User: A valine on a strand of the bleomycin resistance protein from Pseudomonadota offers its backbone to an antibody loop for hydrogen bonding.

The target is: MIDVFPEADTLPLFPSRDFKKTIAFYDKLGFGVDLHVPGPEGYLILVSGPMELHFFPCPDLDPKTSIVGVYIRSDDVDTLFDIISPEFLPGEGIPRYEPPADRPWGMREFYVVDEDGSILKFGQQIE

The starting antibody Fv is: VH: QVQLVQSGAEVKKPGASVKVSCKAFGYIFTRFYIHWVRQAPGQGLEWVGWINPDSGETNYAQKFQGRVTMTRDTSISTAYMELSRLRSDDTAVYYCARVKGILSRFGIWGQGTMVTVSS VL: DIQMTQSPSSVSASVGDRVTIACRASESSYGLLNWYQQRPGKAPQLLIYADDFLASGVPSRFSGSGSGTDFTLTINSLQPEDFATYYCQQSSYYGVTFGGGTKLEIK

Modelled complex:
Amino acid sequence: MIDVFPEADTLPLFPSRDFKKTIAFYDKLGFGVDLHVPGPEGYLILVSGPMELHFFPCPDLDPKTSIVGVYIRSDDVDTLFDIISPEFLPGEGIPRYEPPADRPWGMREFYVVDEDGSILKFGQQIE
Amino acid sequence: QVQLVQSGAEVKKPGASVKVSCKAFGYIFTRFYIHWVRQAPGQGLEWVGWINPDSGETNYAQKFQGRVTMTRDTSISTAYMELSRLRSDDTAVYYCARVKGILSRFGIWGQGTMVTVSS
Amino acid sequence: DIQMTQSPSSVSASVGDRVTIACRASESSYGLLNWYQQRPGKAPQLLIYADDFLASGVPSRFSGSGSGTDFTLTINSLQPEDFATYYCQQSSYYGVTFGGGTKLEIK
């Protein structure tokens, strides 16, 4: 017998070297603060409408070695890109953005990499 | 072009109720909290409460519990604050403000609504 | 539940002066501290958020500092448009608290 997961939500959990800097970075992308607990056992929750991102403290993180990310499916990544408006970021390095483009794996995608090296990937299936 | 536009000034007698509206423009109304803050003449800012326009969930300052009701109509992007059993010390300018999360700053404010309570 | 004590309640200063306004929370909270400017008859406007970040369009002569329970707004080289009332503000899970305000007046 194969059971399925009960109805539940999955939320991304990212490292942050400095919660205040993470707040300021994501503020420019349209996120506000729902939870802020400072200190080594702290926690941060950022929200933008239905989007909810969780963060834990990692003050010794090297952003260049981060492998953390989330994939976000959208019905219209071009509209979402315009809403998020990440063009104030550089086009390479950490942090950065990459504009919408068609990928060889059949998705149209854009990316945002935060200051700690975590990646937000936004994708829409190409018909 | 993001703005909050509030209803006009009100004059009320003690014991009456007042309902102030706050219409949102230029953004997705359900993605932001609406807070209400008042300021009596010559006085500082006093928080009244917030509403989450998506869920309808509210949180009121203890001072206003039982007298304030915050609602919204998502079809017209409008938040409301109703204050009942008015007293003369409820005379104030009432502001609505847009906030991204519970702990976020008050970035966008309405123009304010003067409510005068006099006998 | 958190009380915000703001000092001084008023200050007189001249154009070009440096002014410091203090804000103290009754206890350390999970909230972050924000600063607002209010001109007479107008809604408050955000100056500083998350303790020390300048809001968009705010001149660099404004700065915030502090953490925990003790916070400071500094205005370097006052300009005529800076004469207004200033408020600190912090949020918690149970509500929002404003400081009592500091009126900055021309000497």
């Amino acid at each position: 017998m194969i059971d399925v997961f009960p109805e539940a939500d999955t939320l991304p959990l990212f490292p942050s070297r400095d919660f205040k800097k993470t707040i300021a970075f994501y503020d420019k992308l349209g996120f506000g603060v729902d939870l802020h607990v400072p200190g080594p056992e702290g926690y941060l929750i950022l929200v933008s409408g239905p989007m909810e991102l969780h963060f834990f403290p990692c003050p010794d993180l090297d952003p260049k070695t981060s492998i953390v990310g989330v994939y976000i499916r959208s019905d219209d990544v071009d509209t979402l890109f315009d809403i998020i408006s990440p063009e104030f970021l550089p086009g390479e390095g950490i942090p950065r953005y990459e504009p919408p483009a068609d990928r060889p794996w059949g998705m149209r995608e854009f990316y945002v990499v935060d200051e700690d090296g975590s990646i937000l990937k936004f994708g829409q299936q190409i018909e | 072009q993001v703005q909050l536009v509030q209803s006009g000034a009100e004059v009320k007698k003690p014991g009456a109720s007042v309902k102030v509206s706050c219409k949102a423009f230029g953004y997705i109304f359900t993605r932001f909290y609406i807070h209400w803050v008042r300021q009596a003449p010559g006085q500082g800012l006093e928080w009244v409460g917030w509403i989450n326009p998506d869920s309808g969930e509210t949180n009121y300052a203890q001072k206003f519990q039982g007298r304030v009701t915050m609602t919204r109509d998502t079809s017209i992007s409008t938040a409301y604050m109703e204050l009942s059993r008015l007293r003369s010390d409820d005379t104030a300018v009432y502001y609505c403000a847009r906030v991204k999360g519970i702990l976020s700053r008050f970035g966008i404010w309405g123009q304010g609504t003067m409510v005068t309570v006099s006998s | 539940d958190i009380q915000m004590t703001q000092s001084p309640s008023s200050v007189s200063a001249s154009v070009g002066d440096r002014v410091t306004i203090a804000c103290r929370a009754s206890e350390s909270s999970y909230g972050l501290l924000n600063w607002y400017q209010q001109r007479p008859g107008k809604a408050p406007q955000l100056l500083i958020y998350a303790d020390d970040f300048l809001a968009s369009g705010v001149p660099s002569r404004f700065s915030g500092s502090g953490s925990g329970t003790d916070f400071t707004l500094t205005i370097n080289s006052l300009q005529p448009e800076d004469f207004a009332t200033y408020y600190c503000q912090q949020s918690s899970y149970y509500g929002v608290t404003f400081g009592g305000g500091t009126k900055l007046e021309i000497k």

How do they meet?

Model: CDR-H3 pairs with that valine, V33, while the light chain reaches H36 and a helix bearing K20 and A24. H: and L: mark the binder's heavy and light chains, target residues have no prefix, and numbering is sequential along each chain. All structures and outcomes here are computed, and none is experimentally confirmed. Each mutant is made from and compared with the reference, the best design so far.

User: H:R31 rests against G49, and L:F53 against K20, K21 and A24. Does H:R31Q + L:F53D weaken the interaction?

Model: Yes, the predicted interaction is far weaker, with no reliable pose. Losing aromatic cover over the helix may matter, but neither mutation is isolated.

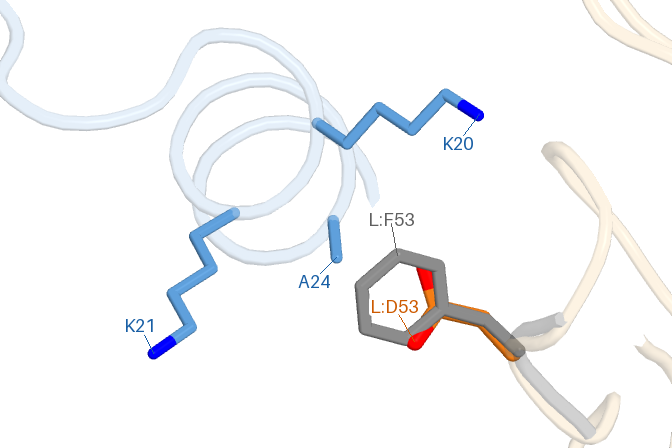
L:F53D beside K20, K21 and A24, with the old side chain gray, the new one orange and target residues blue. Each close-up shows one of several predicted models, with close polar atoms joined by dashes; a bond that most other predictions lack is treated as absent in the text.

User: H:L103 pairs with the V33 backbone and touches V33, D34 and L35; L:Y93 also touches L35. How does H:L103R + L:Y93F look for binding?

Model: Poor; modelled binding deteriorates sharply, and the placement is uncertain. A charge may be unwelcome among these nonpolar side chains.

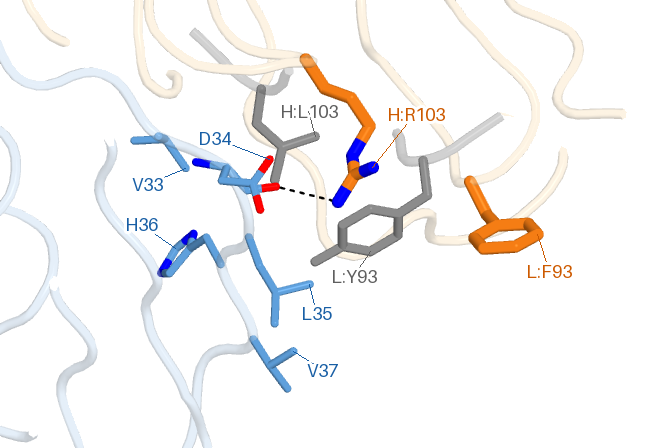
H:L103R + L:Y93F along V33 to V37.

User: Framework residue L:Y49 touches A24, and L:D51 forms a salt bridge with K20. Would L:Y49F + L:D51Q make the binder better?

Model: Probably not; it looks far worse, with no dependable pose. Neutral glutamine cannot keep the salt bridge, though the lost hydroxyl may also count.

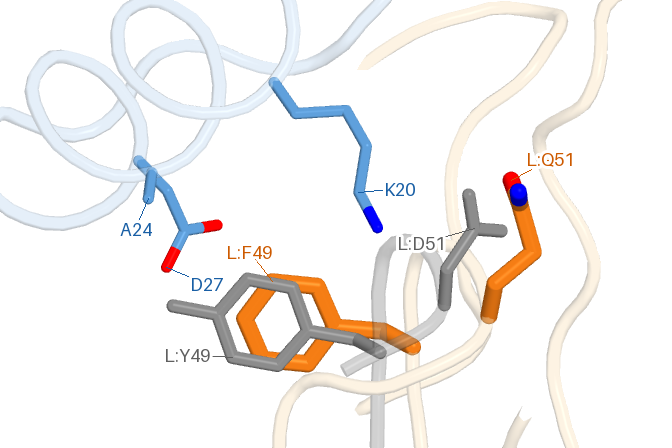
L:Y49F + L:D51Q with K20, A24 and D27.

User: H:G101 grazes G32, V33, D34 and V47, while the H:I102 backbone hydrogen-bonds to V33 and D34. Does H:G101R + H:I102V do anything to binding at all?

Model: Yes, it is predicted to weaken it greatly. No convincing complex forms, perhaps because arginine crowds the strand.

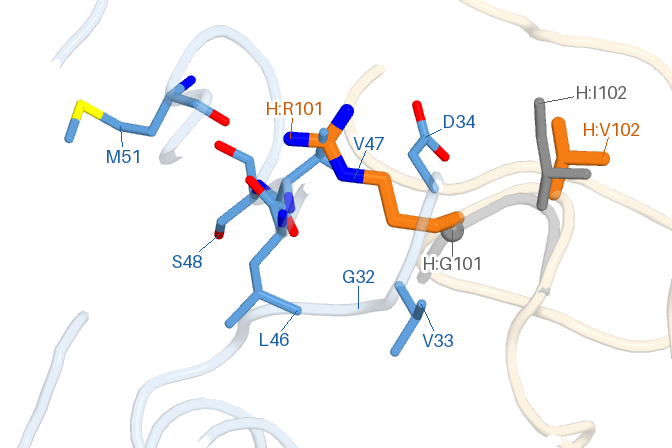
H:G101R + H:I102V laid onto the reference pose near G32, V33, D34 and V47.

User: Suppose L:Y49V + L:Y93F were introduced, changing the tyrosines on A24 and L35. What would happen to binding?

Model: It would probably weaken severely. The pose is unresolved, so contacts cannot explain it, though valine may be too short to reach the helix.

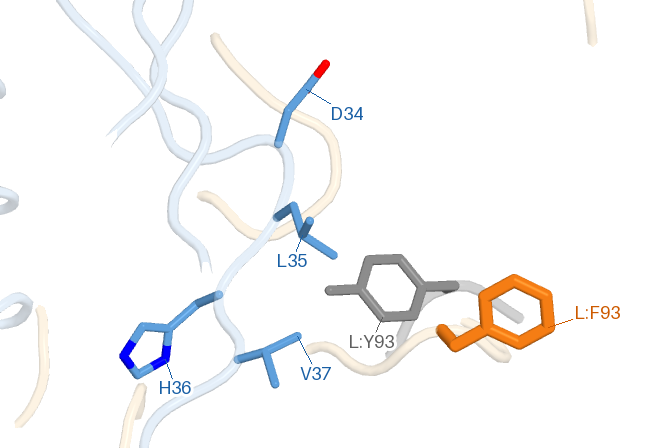
L:Y93F near D34, L35, H36 and V37.

User: H:R31 meets G49 in a target loop. Is this binder improved by H:R31Y?

Model: It appears so, and this mutant becomes the reference. Tyrosine lies against P50 as well as G49; a flat ring plausibly suits that glycine and proline surface.

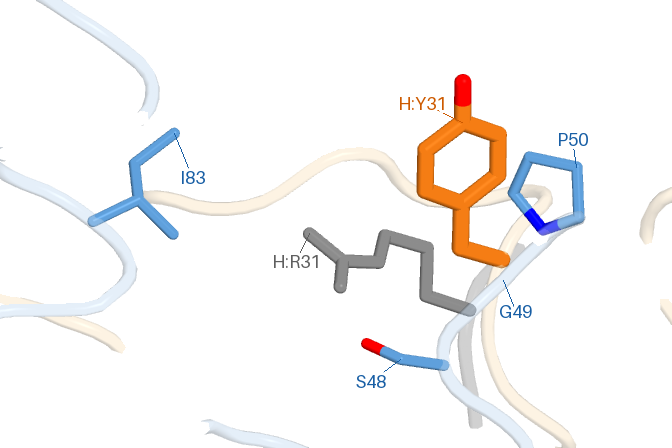
H:R31Y with S48, G49, P50 and I83.

User: H:G101 only brushes V47 and the strand around V33. Does H:G101R alone weaken the interaction?

Model: Yes, predicted binding falls steeply, leaving no trustworthy pose. Arginine thus does harm without H:I102V, suggesting that the loop needs glycine's small size or flexibility.

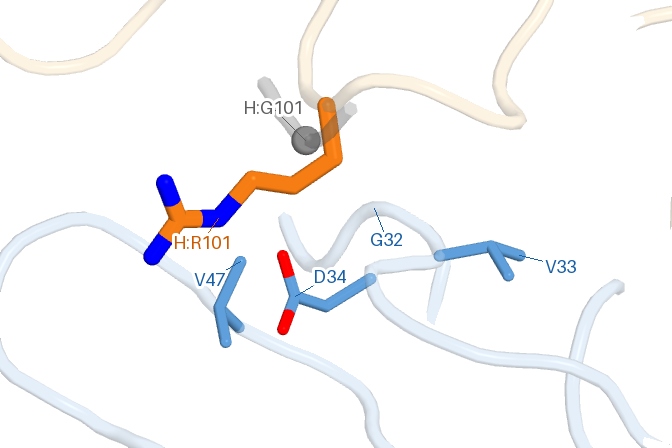
H:G101R beside G32, V33, D34 and V47.

User: H:L103 sits against V33 and L35, bonded to the V33 backbone. How does H:L103Y look for binding?

Model: Poor; computed binding deteriorates greatly. The backbone bond survives, but the packing shifts from V33 to D34 while keeping L35. Leucine probably fits here better than a bulky ring.

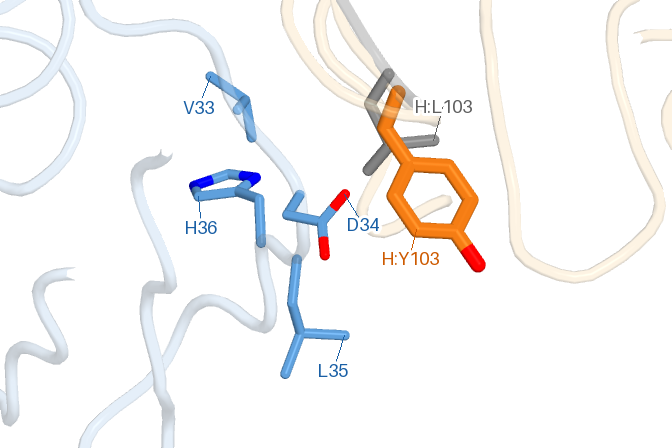
H:L103Y along V33 to H36.

User: L:L32 now touches V33 and H36, and L:Y49 touches D27. Would L:L32Y + L:Y49V make the binder better?

Model: Probably not; it looks much worse and has no settled placement. Crowding at L:32 or a gap at L:49 could be responsible.

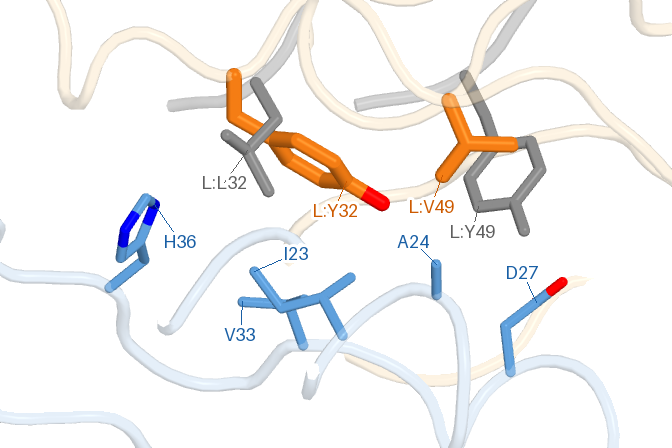
L:L32Y + L:Y49V with I23, A24, D27, V33 and H36.

User: H:N52 and H:P53, in CDR-H2, make no consistent target contact. Does H:N52Y + H:P53A do anything to binding at all?

Model: Yes, it strengthens predicted binding, and both mutations join the reference. Neither new residue steadily touches the target, although L:F53 picks up contact with K21. The contacts leave the gain largely unexplained.

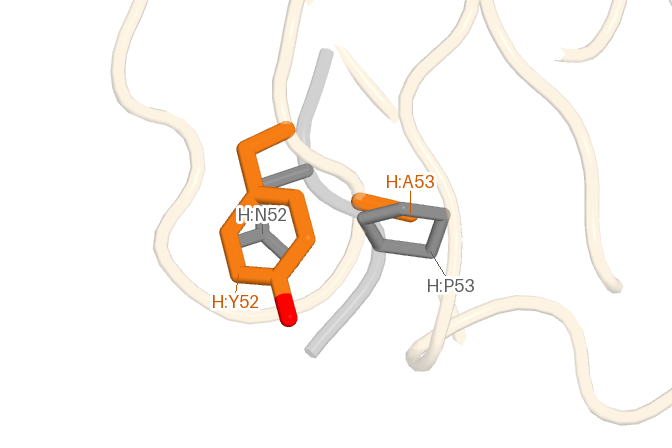
H:N52Y + H:P53A, with no target residue close enough to draw.

User: H:S104 hydrogen-bonds to the V33 backbone, and L:Y49 lies on A24 and D27. Suppose H:S104R + L:Y49H were introduced. What would happen?

Model: Binding would probably weaken drastically, and no clear pose emerges. Arginine may not fit serine's space, though histidine could share the blame.

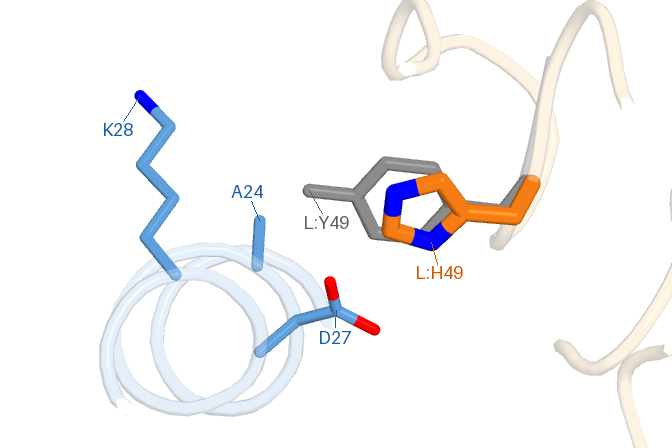
L:Y49H laid onto the reference pose near A24, D27 and K28.

User: H:L103 contacts V33, L35 and H36; L:Y93 touches L35 and bonds to the H36 backbone. Is the binder improved by H:L103Y + L:Y93L?

Model: It appears not; modelled binding is far worse. H:Y103 again keeps its backbone bond but loses packing against V33, and L:L93 makes no lasting contact. Shortening the neighbor evidently fails to rescue the ring.

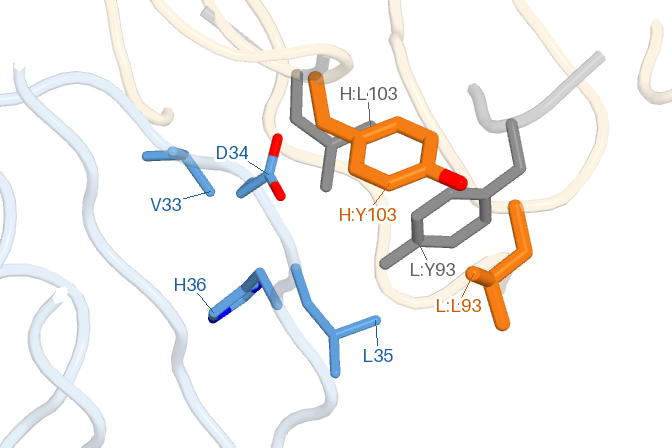
H:L103Y + L:Y93L along V33 to H36.

User: H:S104 bonds to the V33 backbone. Does H:S104M weaken the interaction?

Model: Yes, it is expected to weaken it greatly, with no credible pose. Methionine, like arginine, is long and lacks the hydroxyl, so a small hydrogen-bonding side chain seems needed.

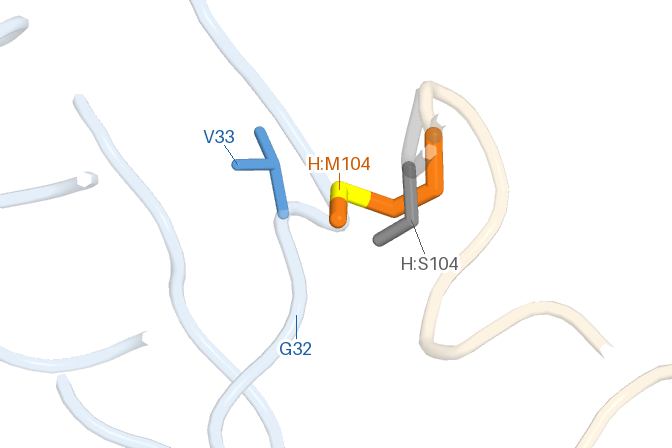
H:S104M beside G32 and V33.

User: H:R105 forms a salt bridge with D27, while L:Y94 has no regular target partner. How does H:R105S + L:Y94D look for binding?

Model: Promising: predicted binding improves, making this the reference. Neither new residue holds the target, and L:Y93 loses its bond to H36. However, H:K100 now touches F31, forms a salt bridge with D27 and bonds to its backbone, as in the starting design. Removing arginine may ease competition for D27, though neither mutation can be credited alone.

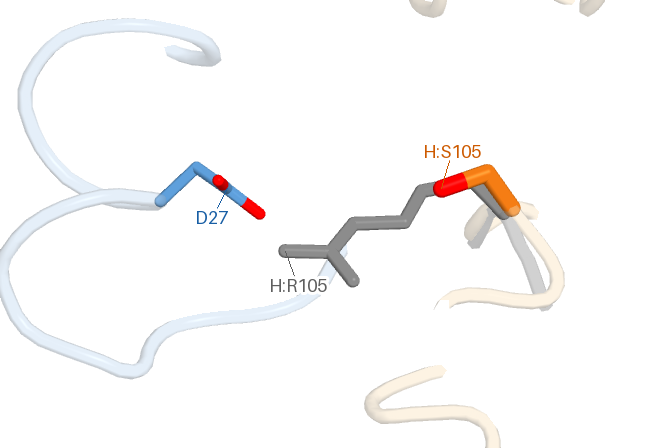
H:R105S near D27.

User: L:Y49 touches A24 and hydrogen-bonds to D27; L:F53 covers K20, K21 and A24. Would L:Y49I + L:F53D make the binder better?

Model: Probably not; it looks worse. Isoleucine touches A24 and D27 without the hydrogen bond. Aspartate keeps A24 and gains a salt bridge with K21 but leaves K20. The new charge pair apparently cannot repay those losses.

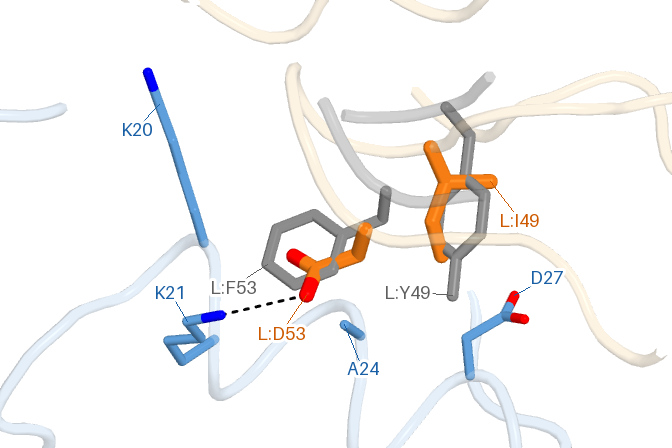
L:Y49I + L:F53D with K20, K21, A24 and D27.

User: L:Y30 leans on P38, and its backbone bonds to H36. Does L:Y30V do anything to binding at all?

Model: Not really, it is predicted to be about neutral, so the reference stays. The backbone bond persists, while contact with P38 disappears, as does that between L:L32 and V33. The ring seems dispensable.

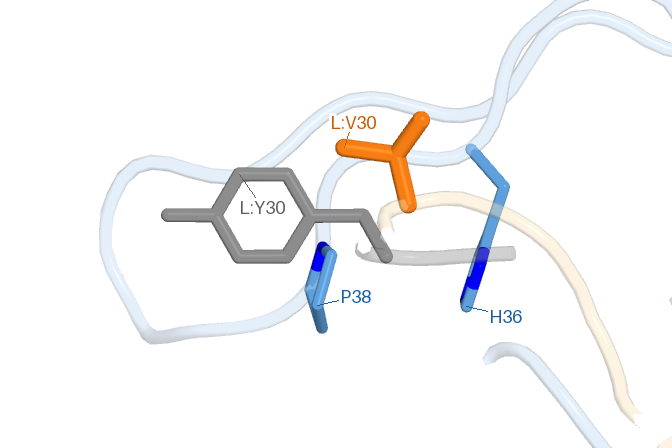
L:Y30V beside H36 and P38.

User: Which design comes out best?

Model: The one carrying H:R31Y + H:N52Y + H:P53A + H:R105S + L:Y94D, which has a confidently modelled interface and is predicted to bind far better than the start.

Its sequence is: VH: QVQLVQSGAEVKKPGASVKVSCKAFGYIFTYFYIHWVRQAPGQGLEWVGWIYADSGETNYAQKFQGRVTMTRDTSISTAYMELSRLRSDDTAVYYCARVKGILSSFGIWGQGTMVTVSS VL: DIQMTQSPSSVSASVGDRVTIACRASESSYGLLNWYQQRPGKAPQLLIYADDFLASGVPSRFSGSGSGTDFTLTINSLQPEDFATYYCQQSSYDGVTFGGGTKLEIK

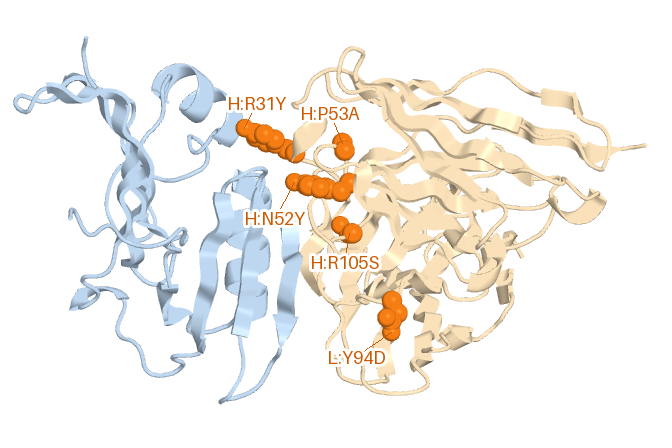
The final complex, with the target pale blue, the binder pale orange and side chains that differ from the start as orange spheres.

User: What does this target want from a binder?

Model: The predictions favor a CDR-H3 that fits closely along the V33 strand: glycine at H:101, backbone pairing from H:I102 and H:L103, leucine's nonpolar side chain at H:103, and serine's small hydroxyl at H:104. Nearby, they favor tyrosine at H:31 over G49 and P50, and lysine at H:100 against D27.

On the helix, they favor an acid at L:51 for K20 and aromatic rings at L:49 and L:53, with L:L32 and L:Y93 meeting the strand, although these preferences rest on paired mutations. L:30 appears to contribute mainly through its backbone. They argue against bulky replacements at H:101, H:103 and H:104 and, less certainly, against stripping the rings or the acid that face the helix.